# Mutating a minibinder against the chaperone Skp

Target, the outer membrane chaperone Skp: MKLWRAIFVWLWLVTPATAQDSGPQILIIDSDRIYYETLYGRRIAAELNAAIEEVQEENDQIVATLTEEERSLTQRRPDMDPVDFRAEADAFDDKVEEVRRVRAAKNIELQTRDAEQRSEFEDRVQGIIANVMIERNAVIVMEQRNVVMSVRAANITDDVIVRVDAELGDGTR

Starting design, an 81-residue minibinder: DDDDDDIRRIREFLEKGGEFGREEAEYFIAEIEELLDELRRSDYKEKKKQIKKKIKSVLKNFRFFYPLYQERARRAFLRNE

Computed backbone of the complex, before any changes:
């Protein structure tokens, strides 16, 4: 009797649970929510916002300096030799244009860094989404803005957010 | 609503750039218009907030440099260049 009960317990343990439906699944994500509601995405967004603010503080200091230099040049003009005034005005105009170029390059560098961080985020989140697709026998994941209508159960956005926070934290580990 | 009013004021401000500094103004106009289109297409509040911060940054730079370009053009005109 003990051997017979052991055989029946083993058979019950081997019996697979009822699988979900038999058809291929299409899943839905909201990529904006995944980015802005995860610890990882929020860190990237916060770093961009801080960098924008830092650039603006630097611009404010530069603006104040250039404004004072222009004011000084204007105030000295009546007492300057016309040739000397033209030379200083030309040098100032060159300085302004060089400042503009440098600040434009700073903004491009900022955009490039943000794009690289977003690309890394997307690559790491793609791995998590792929695991959800495997678990649900999904064949396609669609972006929510491209979907006219879906049932709530097809939307995995909340699940992906929870997994990103659990597995990646803010992305620094 | 309030975003539409801000967009209208921005376009009016950029249009007052006139002929002097047109190339520089066109650069800033193109960047602003691209950001406004992105803002219009965005539904998520934190994304909109970040785009508005970028717009504010570009507008502040334009407001600073535009008067300096106008003064440069005035000096060049007075030299008959």
């Amino acid at each position: 009797m003990k051997l017979w009960r052991a055989i029946f317990v083993w058979l019950w343990l081997v019996t697979p649970a009822t699988a979900q439906d038999s058809g291929p699944q299409i899943l839905i994500i909201d990529s904006d929510r995944i980015y802005y509601e995860t610890l990882y995405g929020r860190r990237i967004a916060a770093e961009l916002n801080a960098a924008i603010e830092e650039v603006q503080e630097e611009n404010d200091q530069i603006v104040a300096t250039l404004t004072e230099e222009e004011r000084s040049l204007t105030q000295r003009r009546p007492d300057m030799d016309p040739v000397d005034f033209r030379a200083e005005a030309d040098a100032f105009d060159d300085k302004v244009e060089e400042v503009r170029r440098v600040r434009a390059a700073k903004n491009i560098e900022l955009q490039t860094r943000d794009a690289e961080q977003r690309s890394e985020f997307e690559d790491r989140v793609q791995g998590i989404i792929a695991n959800v697709m495997i678990e649900r026998n999904a064949v396609i994941v669609m972006e929510q803005r491209n979907v006219v209508m879906s049932v709530r159960a097809a939307n995995i956005t909340d699940d992906v957010i929870v997994r990103v926070d659990a597995e990646l934290g803010d992305g620094t580990r | 609503d309030d975003d539409d009013d801000d967009i209208r004021r921005i376009r009016e401000f950029l249009e007052k750039g006139g002929e002097f500094g047109r190339e520089e103004a066109e650069y800033f106009i193109a960047e602003i218009e691209e950001l406004l289109d992105e803002l219009r297409r965005s539904d998520y509040k934190e994304k909109k907030k970040q785009i508005k911060k970028k717009i504010k940054s570009v507008l502040k730079n334009f407001r600073f440099f535009y008067p300096l370009y106008q003064e440069r053009a005035r000096r060049a005109f007075l030299r008959n260049e």

The site runs along Skp's helices. The binder lays its third helix across it, from target Asp32 and Tyr36, past Val63 and Val96, to Asp90 and Asp93. All structures and binding outcomes here come from computation, not measurement. Each mutant alters the binder and is compared with the incumbent, the best design so far.

## Around target Asp32 and Tyr36

Y44D with R72K is predicted to weaken binding sharply. Binder Tyr44, in a loop, lies against target Asp32, Arg33, Tyr36 and Glu37, hydrogen-bonding to the last, while binder Arg72 pairs with target Glu97. The mutant has no reliable placement. An aspartate among acids may be repelled, but the shorter reach of lysine could also matter.

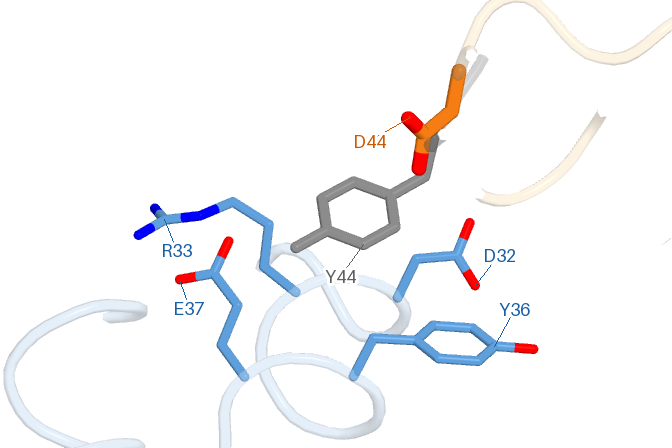
Y44D on the earlier pose near target Asp32, Arg33, Tyr36 and Glu37, with the old side chain gray, the new orange and the target blue. Throughout, dashed lines are the polar contacts of just the one model drawn; the text counts only contacts that most of the models share.

For E46S with K47L, the predicted effect is negative. Both original residues, early in helix 3, rest on target Tyr36, and binder Lys47 forms a salt bridge with target Asp32. Serine offers less surface, leucine has no charge, and the docking becomes uncertain.

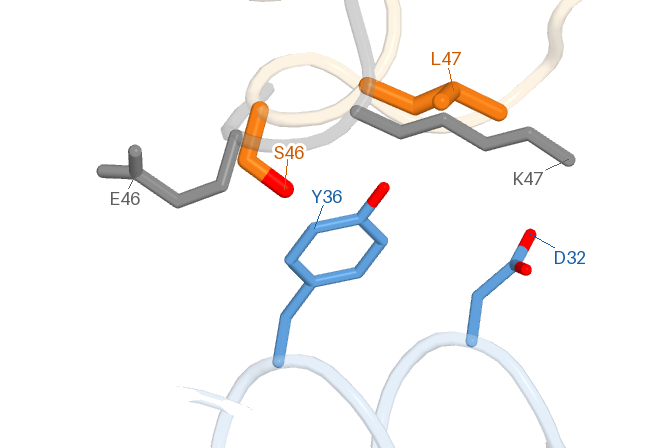
E46S and K47L on the earlier pose, beside target Asp32 and Tyr36.

K47W with F65Q greatly reduces predicted binding, leaving no dependable pose. Tryptophan cannot replace the salt bridge, and polar glutamine removes a ring that sat against target Val96 and Arg100. Either loss could be responsible.

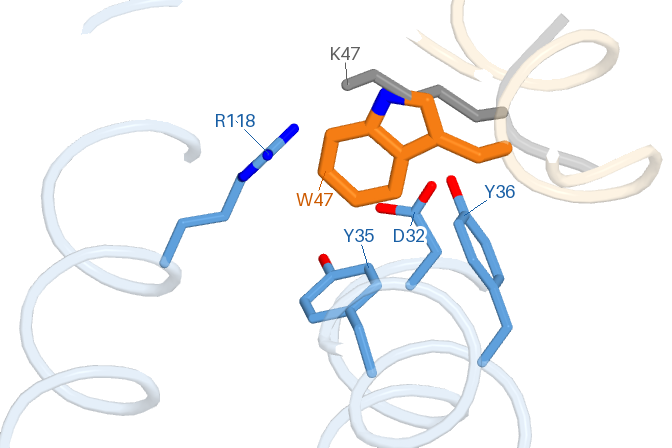
K47W with target Asp32, Tyr35, Tyr36 and Arg118.

With Y44L alone, predicted binding is essentially unchanged. Leucine keeps the packing against target Asp32, Arg33 and Tyr36 without the hydrogen bond to Glu37, so that bond seems dispensable. The starting design remains the incumbent.

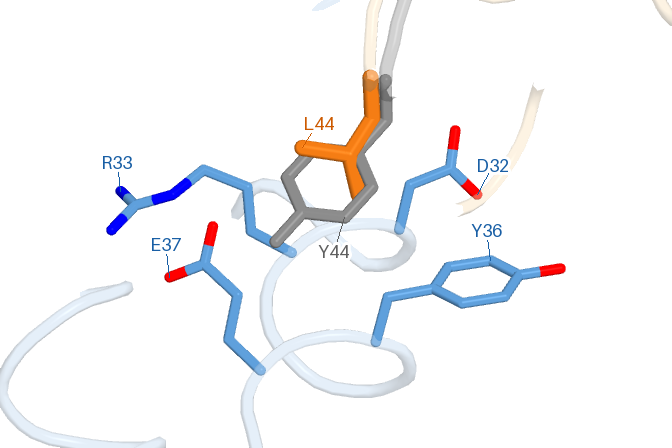
Y44L with target Asp32, Arg33, Tyr36 and Glu37.

K47M is predicted to weaken binding. Methionine is about as long and flexible as lysine but neutral, and the mutant finds no clear seat on Skp. This single mutation suggests that the charge facing target Asp32 matters.

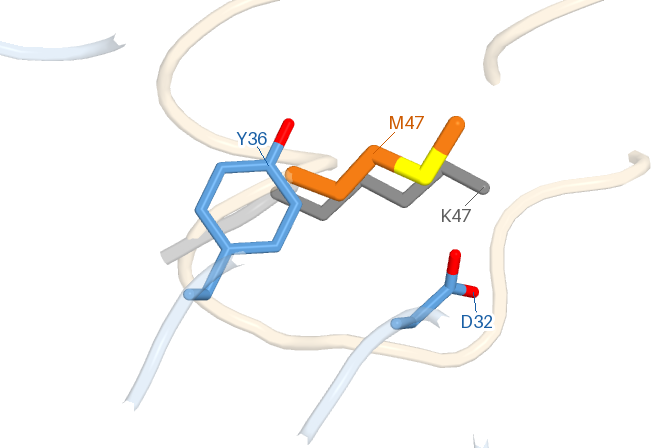
K47M beside target Asp32 and Tyr36.

K47V with F64Y has a strongly negative predicted effect, with no trustworthy complex. Valine forfeits the salt bridge, while tyrosine adds a hydroxyl to a ring that met nonpolar target Val63 and Leu66. Their separate costs are unknown.

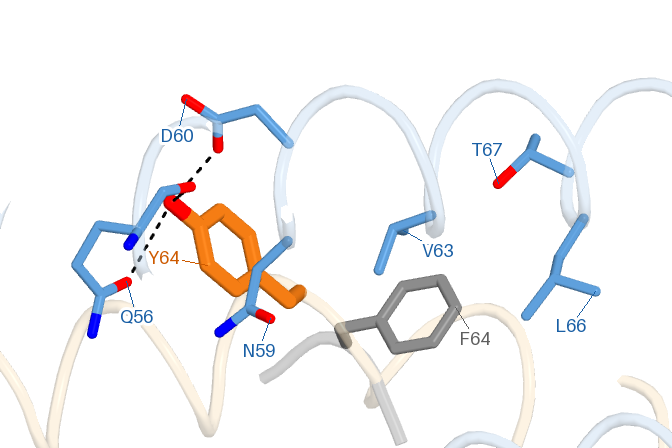
F64Y with target Gln56, Asn59, Asp60, Val63, Leu66 and Thr67.

Predicted binding falls steeply for K47L with R74G, and the pose is unresolved. Removing binder Arg74 should ease repulsion from target Arg77, but glycine can destabilize a helix, and the bridge to target Asp32 is gone again.

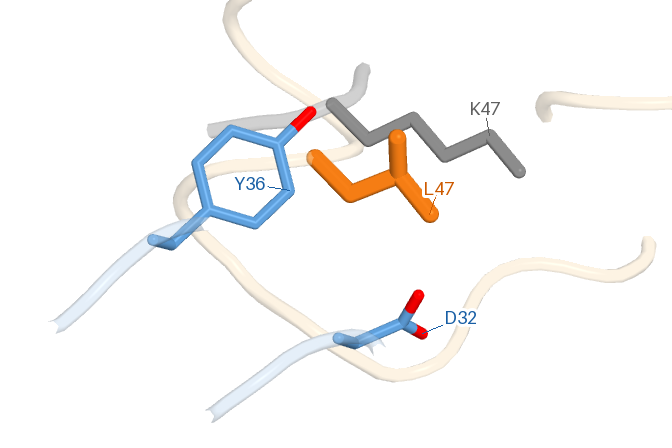
K47L beside target Asp32 and Tyr36.

## Along helix 3 toward target Asp93

S57D with R75G is predicted to weaken binding greatly. Binder Ser57 hydrogen-bonds to target Gln56, and binder Arg75 pairs with target Asp93. The mutant cannot be placed with confidence, perhaps because it brings an acid to an acid-rich surface, or because glycine strips a side chain and loosens the helix.

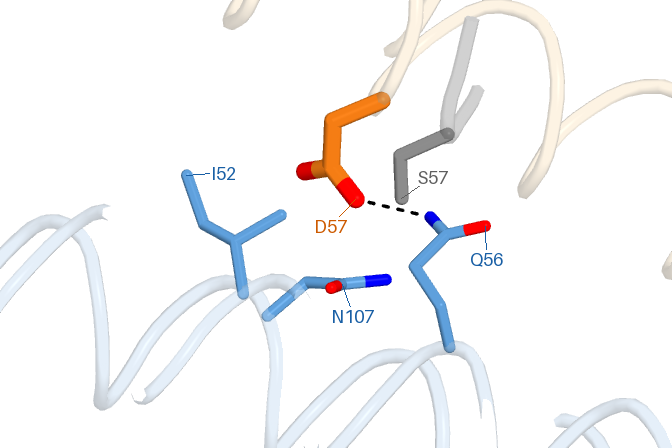
S57D with target Ile52, Gln56 and Asn107.

F65V with R79Y reduces predicted binding and yields no settled pose. Valine has less reach toward target Val96 and Arg100 than phenylalanine, and tyrosine cannot reproduce the salt bridge from binder Arg79 to target Asp90. Both are plausible costs.

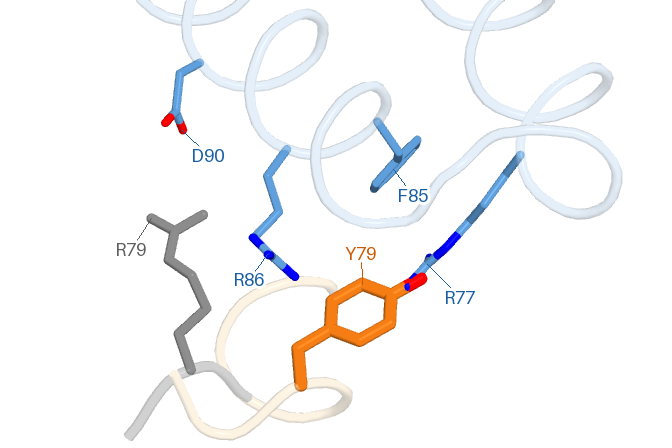
R79Y on the earlier pose, near target Arg77, Phe85, Arg86 and Asp90.

E71F with R75M is predicted to strengthen binding. Binder Glu71 had no lasting contact, whereas phenylalanine nestles against target Leu66, Thr67, Glu70, Phe92 and Val96. Methionine, one turn along, trades the salt bridge for packing on target Leu73, Ala89, Phe92 and Asp93. Together they probably gain by burying a largely hydrophobic patch. Elsewhere, binder Phe64 reaches target Asn59 and Ile62, while binder Lys53 slips away from target Asn49 and Ile52. This mutant becomes the incumbent.

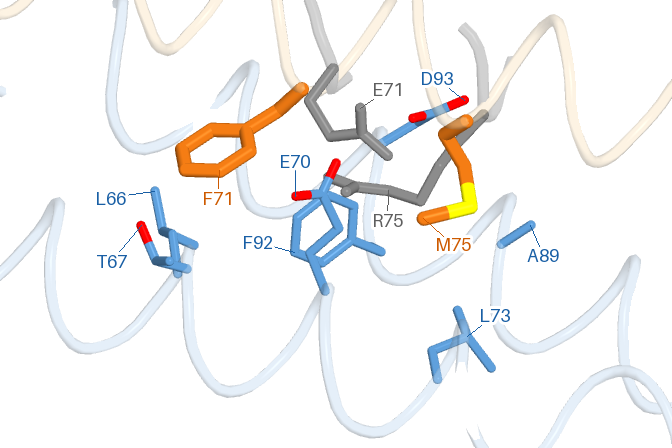
E71F and R75M, with the old binder on the new pose, near target Leu66, Thr67, Glu70, Leu73, Ala89, Phe92 and Asp93.

## Near target Ile52 and the interface edges

K53F improves predicted binding. The lysine, in helix 3, now only grazes target Asn49, whereas the ring covers target Asn49, Ile52 and Glu53, likely shielding the isoleucine from water. Binder Gln50 also regains a hydrogen bond to target Asn49. The mutation is carried forward.

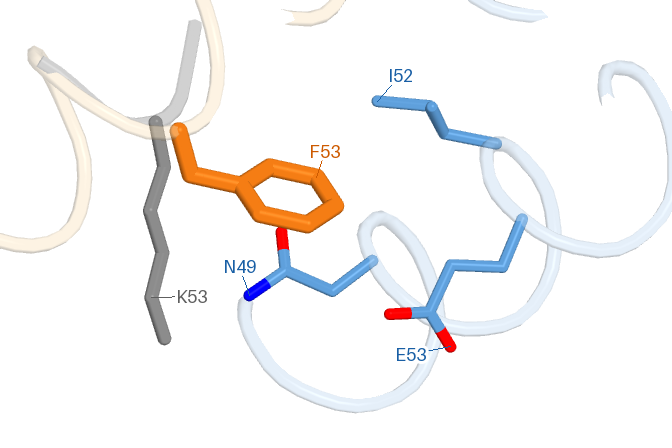
K53F with target Asn49, Ile52 and Glu53.

R41H with K54Y leaves predicted binding about level. Binder position 41, in helix 2, stays clear of Skp. Binder Tyr54 replaces a like-charge approach to target Arg118 with packing on target Leu48, a seemingly useful exchange that brings no evident gain. Neither mutation is kept.

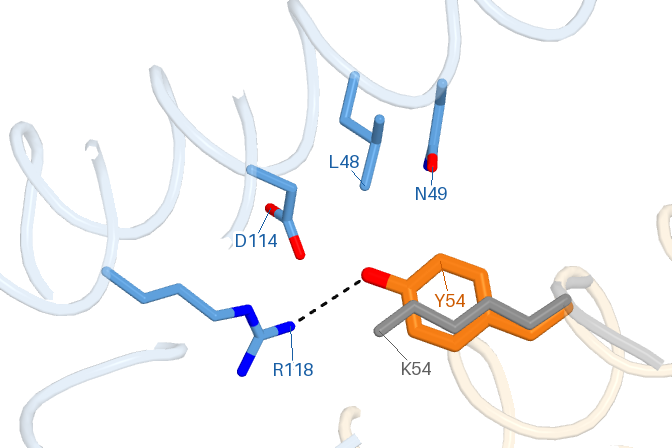
K54Y with target Leu48, Asn49, Asp114 and Arg118.

The predicted effect of Y44H with P67Q is positive. In the incumbent, binder Tyr44 touches only target Asp32 and Arg33; histidine lies against target Arg33 and Tyr36 and hydrogen-bonds to Glu37. Binder Gln67 reaches target Val63, as binder Phe71 now does, and removing proline may regularize helix 3. Like-charge approaches to target Asp32 and Arg118 also disappear. The credit cannot be divided, and both mutations join the incumbent.

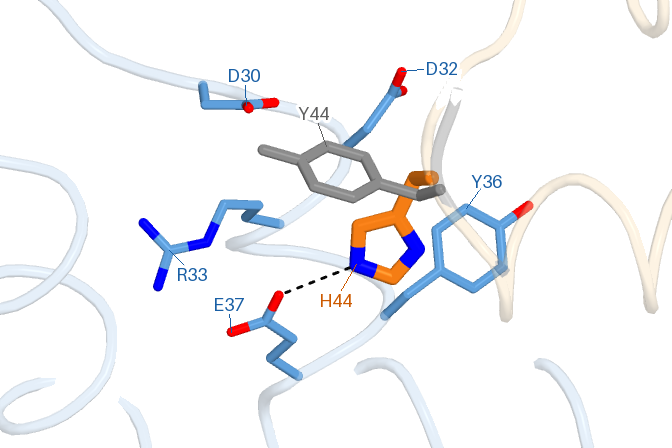
Y44H with target Asp30, Asp32, Arg33, Tyr36 and Glu37.

N80G makes no appreciable difference to predicted binding and is not retained. Neither residue holds onto Skp from the end of helix 3. Neighboring binder Glu81 loses its salt bridge to target Arg77, apparently at little cost.

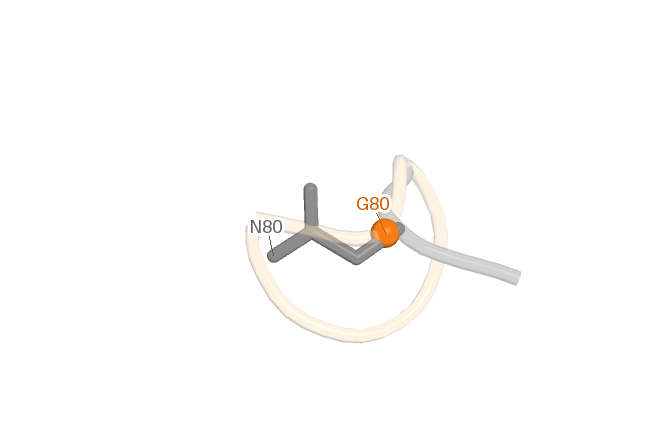
N80G, with no target residue close enough to draw.

For S57G with L78M, the predicted effect is neutral, so the incumbent stands. Binder position 57 now merely brushes target Ile52 and Gln56, with either residue. Binder Met78 preserves leucine's packing on target Thr74 and Phe85 and its backbone hydrogen bond to Arg77, consistent with a conservative swap.

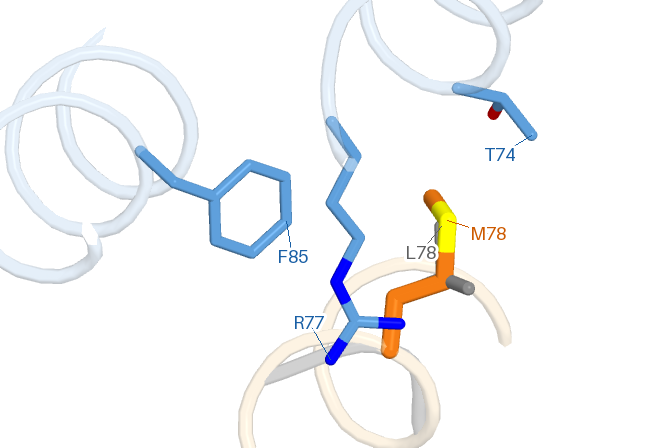
L78M with target Thr74, Arg77 and Phe85.

## Helices 1 and 2 and the middle of the site

Predicted binding holds steady with D5E and F13L. Both positions lie in helix 1 and make no persistent contact with Skp before or after, which probably explains the indifference. They are not adopted.

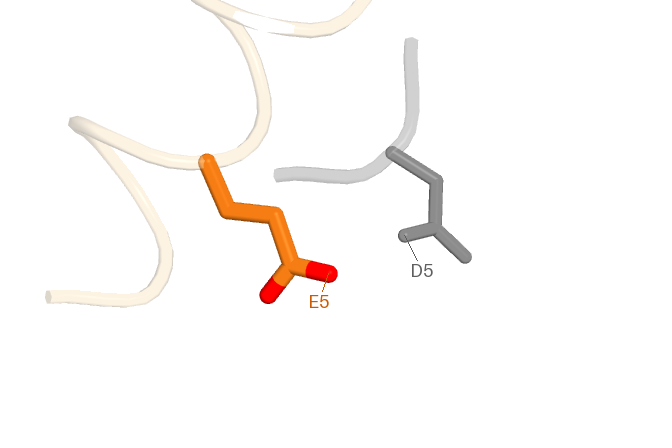
D5E, with the old binder on the new pose and no target residue close enough to draw.

E46V with K60L leaves predicted binding much the same and is set aside. Binder Val46 still meets target Tyr36, and binder Leu60 still meets target Gln56, so these helix 3 contacts seem to need no charge.

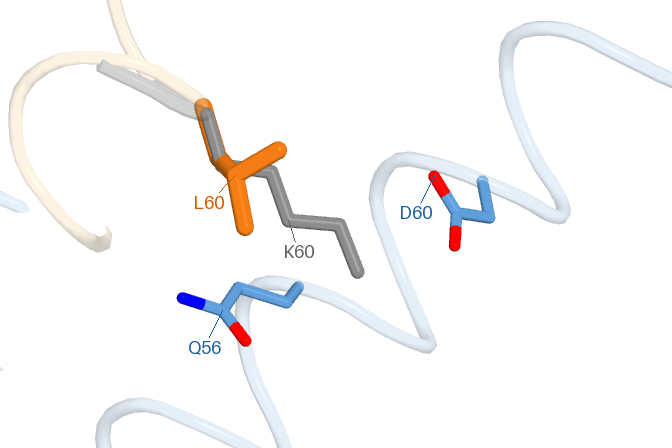
K60L with target Gln56 and Asp60.

E19D with A25Y is predicted neither to strengthen nor to weaken binding noticeably. These binder positions, in a loop and helix 2, do not engage Skp even with the larger tyrosine. The incumbent stays.

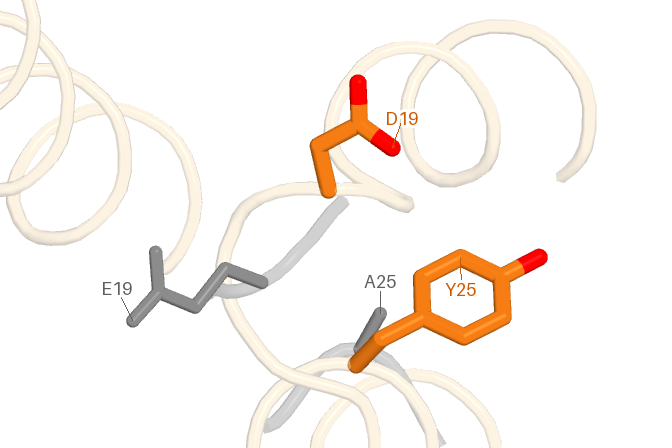
E19D and A25Y, with the old binder on the new pose and no target residue close enough to draw.

## What the site asks of a binder

The best design carries Y44H, K53F, P67Q, E71F and R75M. Its modelled interface is confident, and its predicted binding is far better than at the start.

Final sequence: DDDDDDIRRIREFLEKGGEFGREEAEYFIAEIEELLDELRRSDHKEKKKQIKFKIKSVLKNFRFFYQLYQFRARMAFLRNE

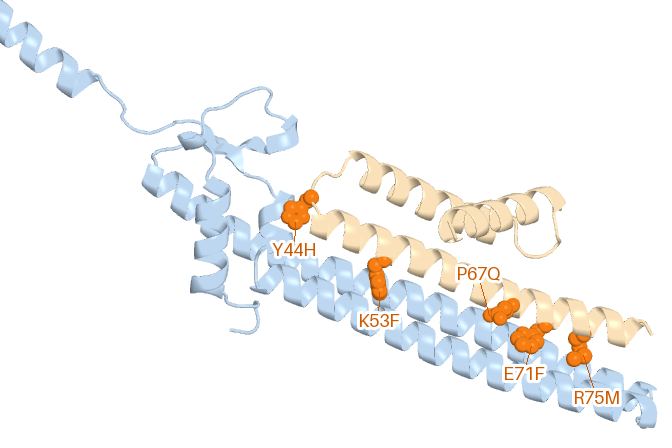
The final complex, with the target pale blue, the binder pale orange and side chains that differ from the start as orange spheres.

The predictions favor a long helix with a hydrophobic face and charged anchors near its ends. Binder Phe71 and Met75 cover the patch around target Leu66, Leu73, Phe92 and Val96, and binder Phe53 covers target Ile52. Between them, binder Phe64, Phe65 and Leu68 supply further nonpolar packing, though none is tested alone.

Binder position 47 appears to need a positive charge facing target Asp32. Binder Arg72 and Arg79 complement target Glu97, Asp90 and Asp93, with less direct evidence. Binder position 44 accepts tyrosine or leucine, and histidine there is favored together with glutamine in place of binder Pro67.

The predictions argue against neutral replacements for binder Lys47. More tentatively, since these changes came in pairs, they disfavor aspartate at binder position 44 or 57, glycine at 74 or 75, and loss of the ring at 65. The mutations tried away from the interface offer no predicted gain.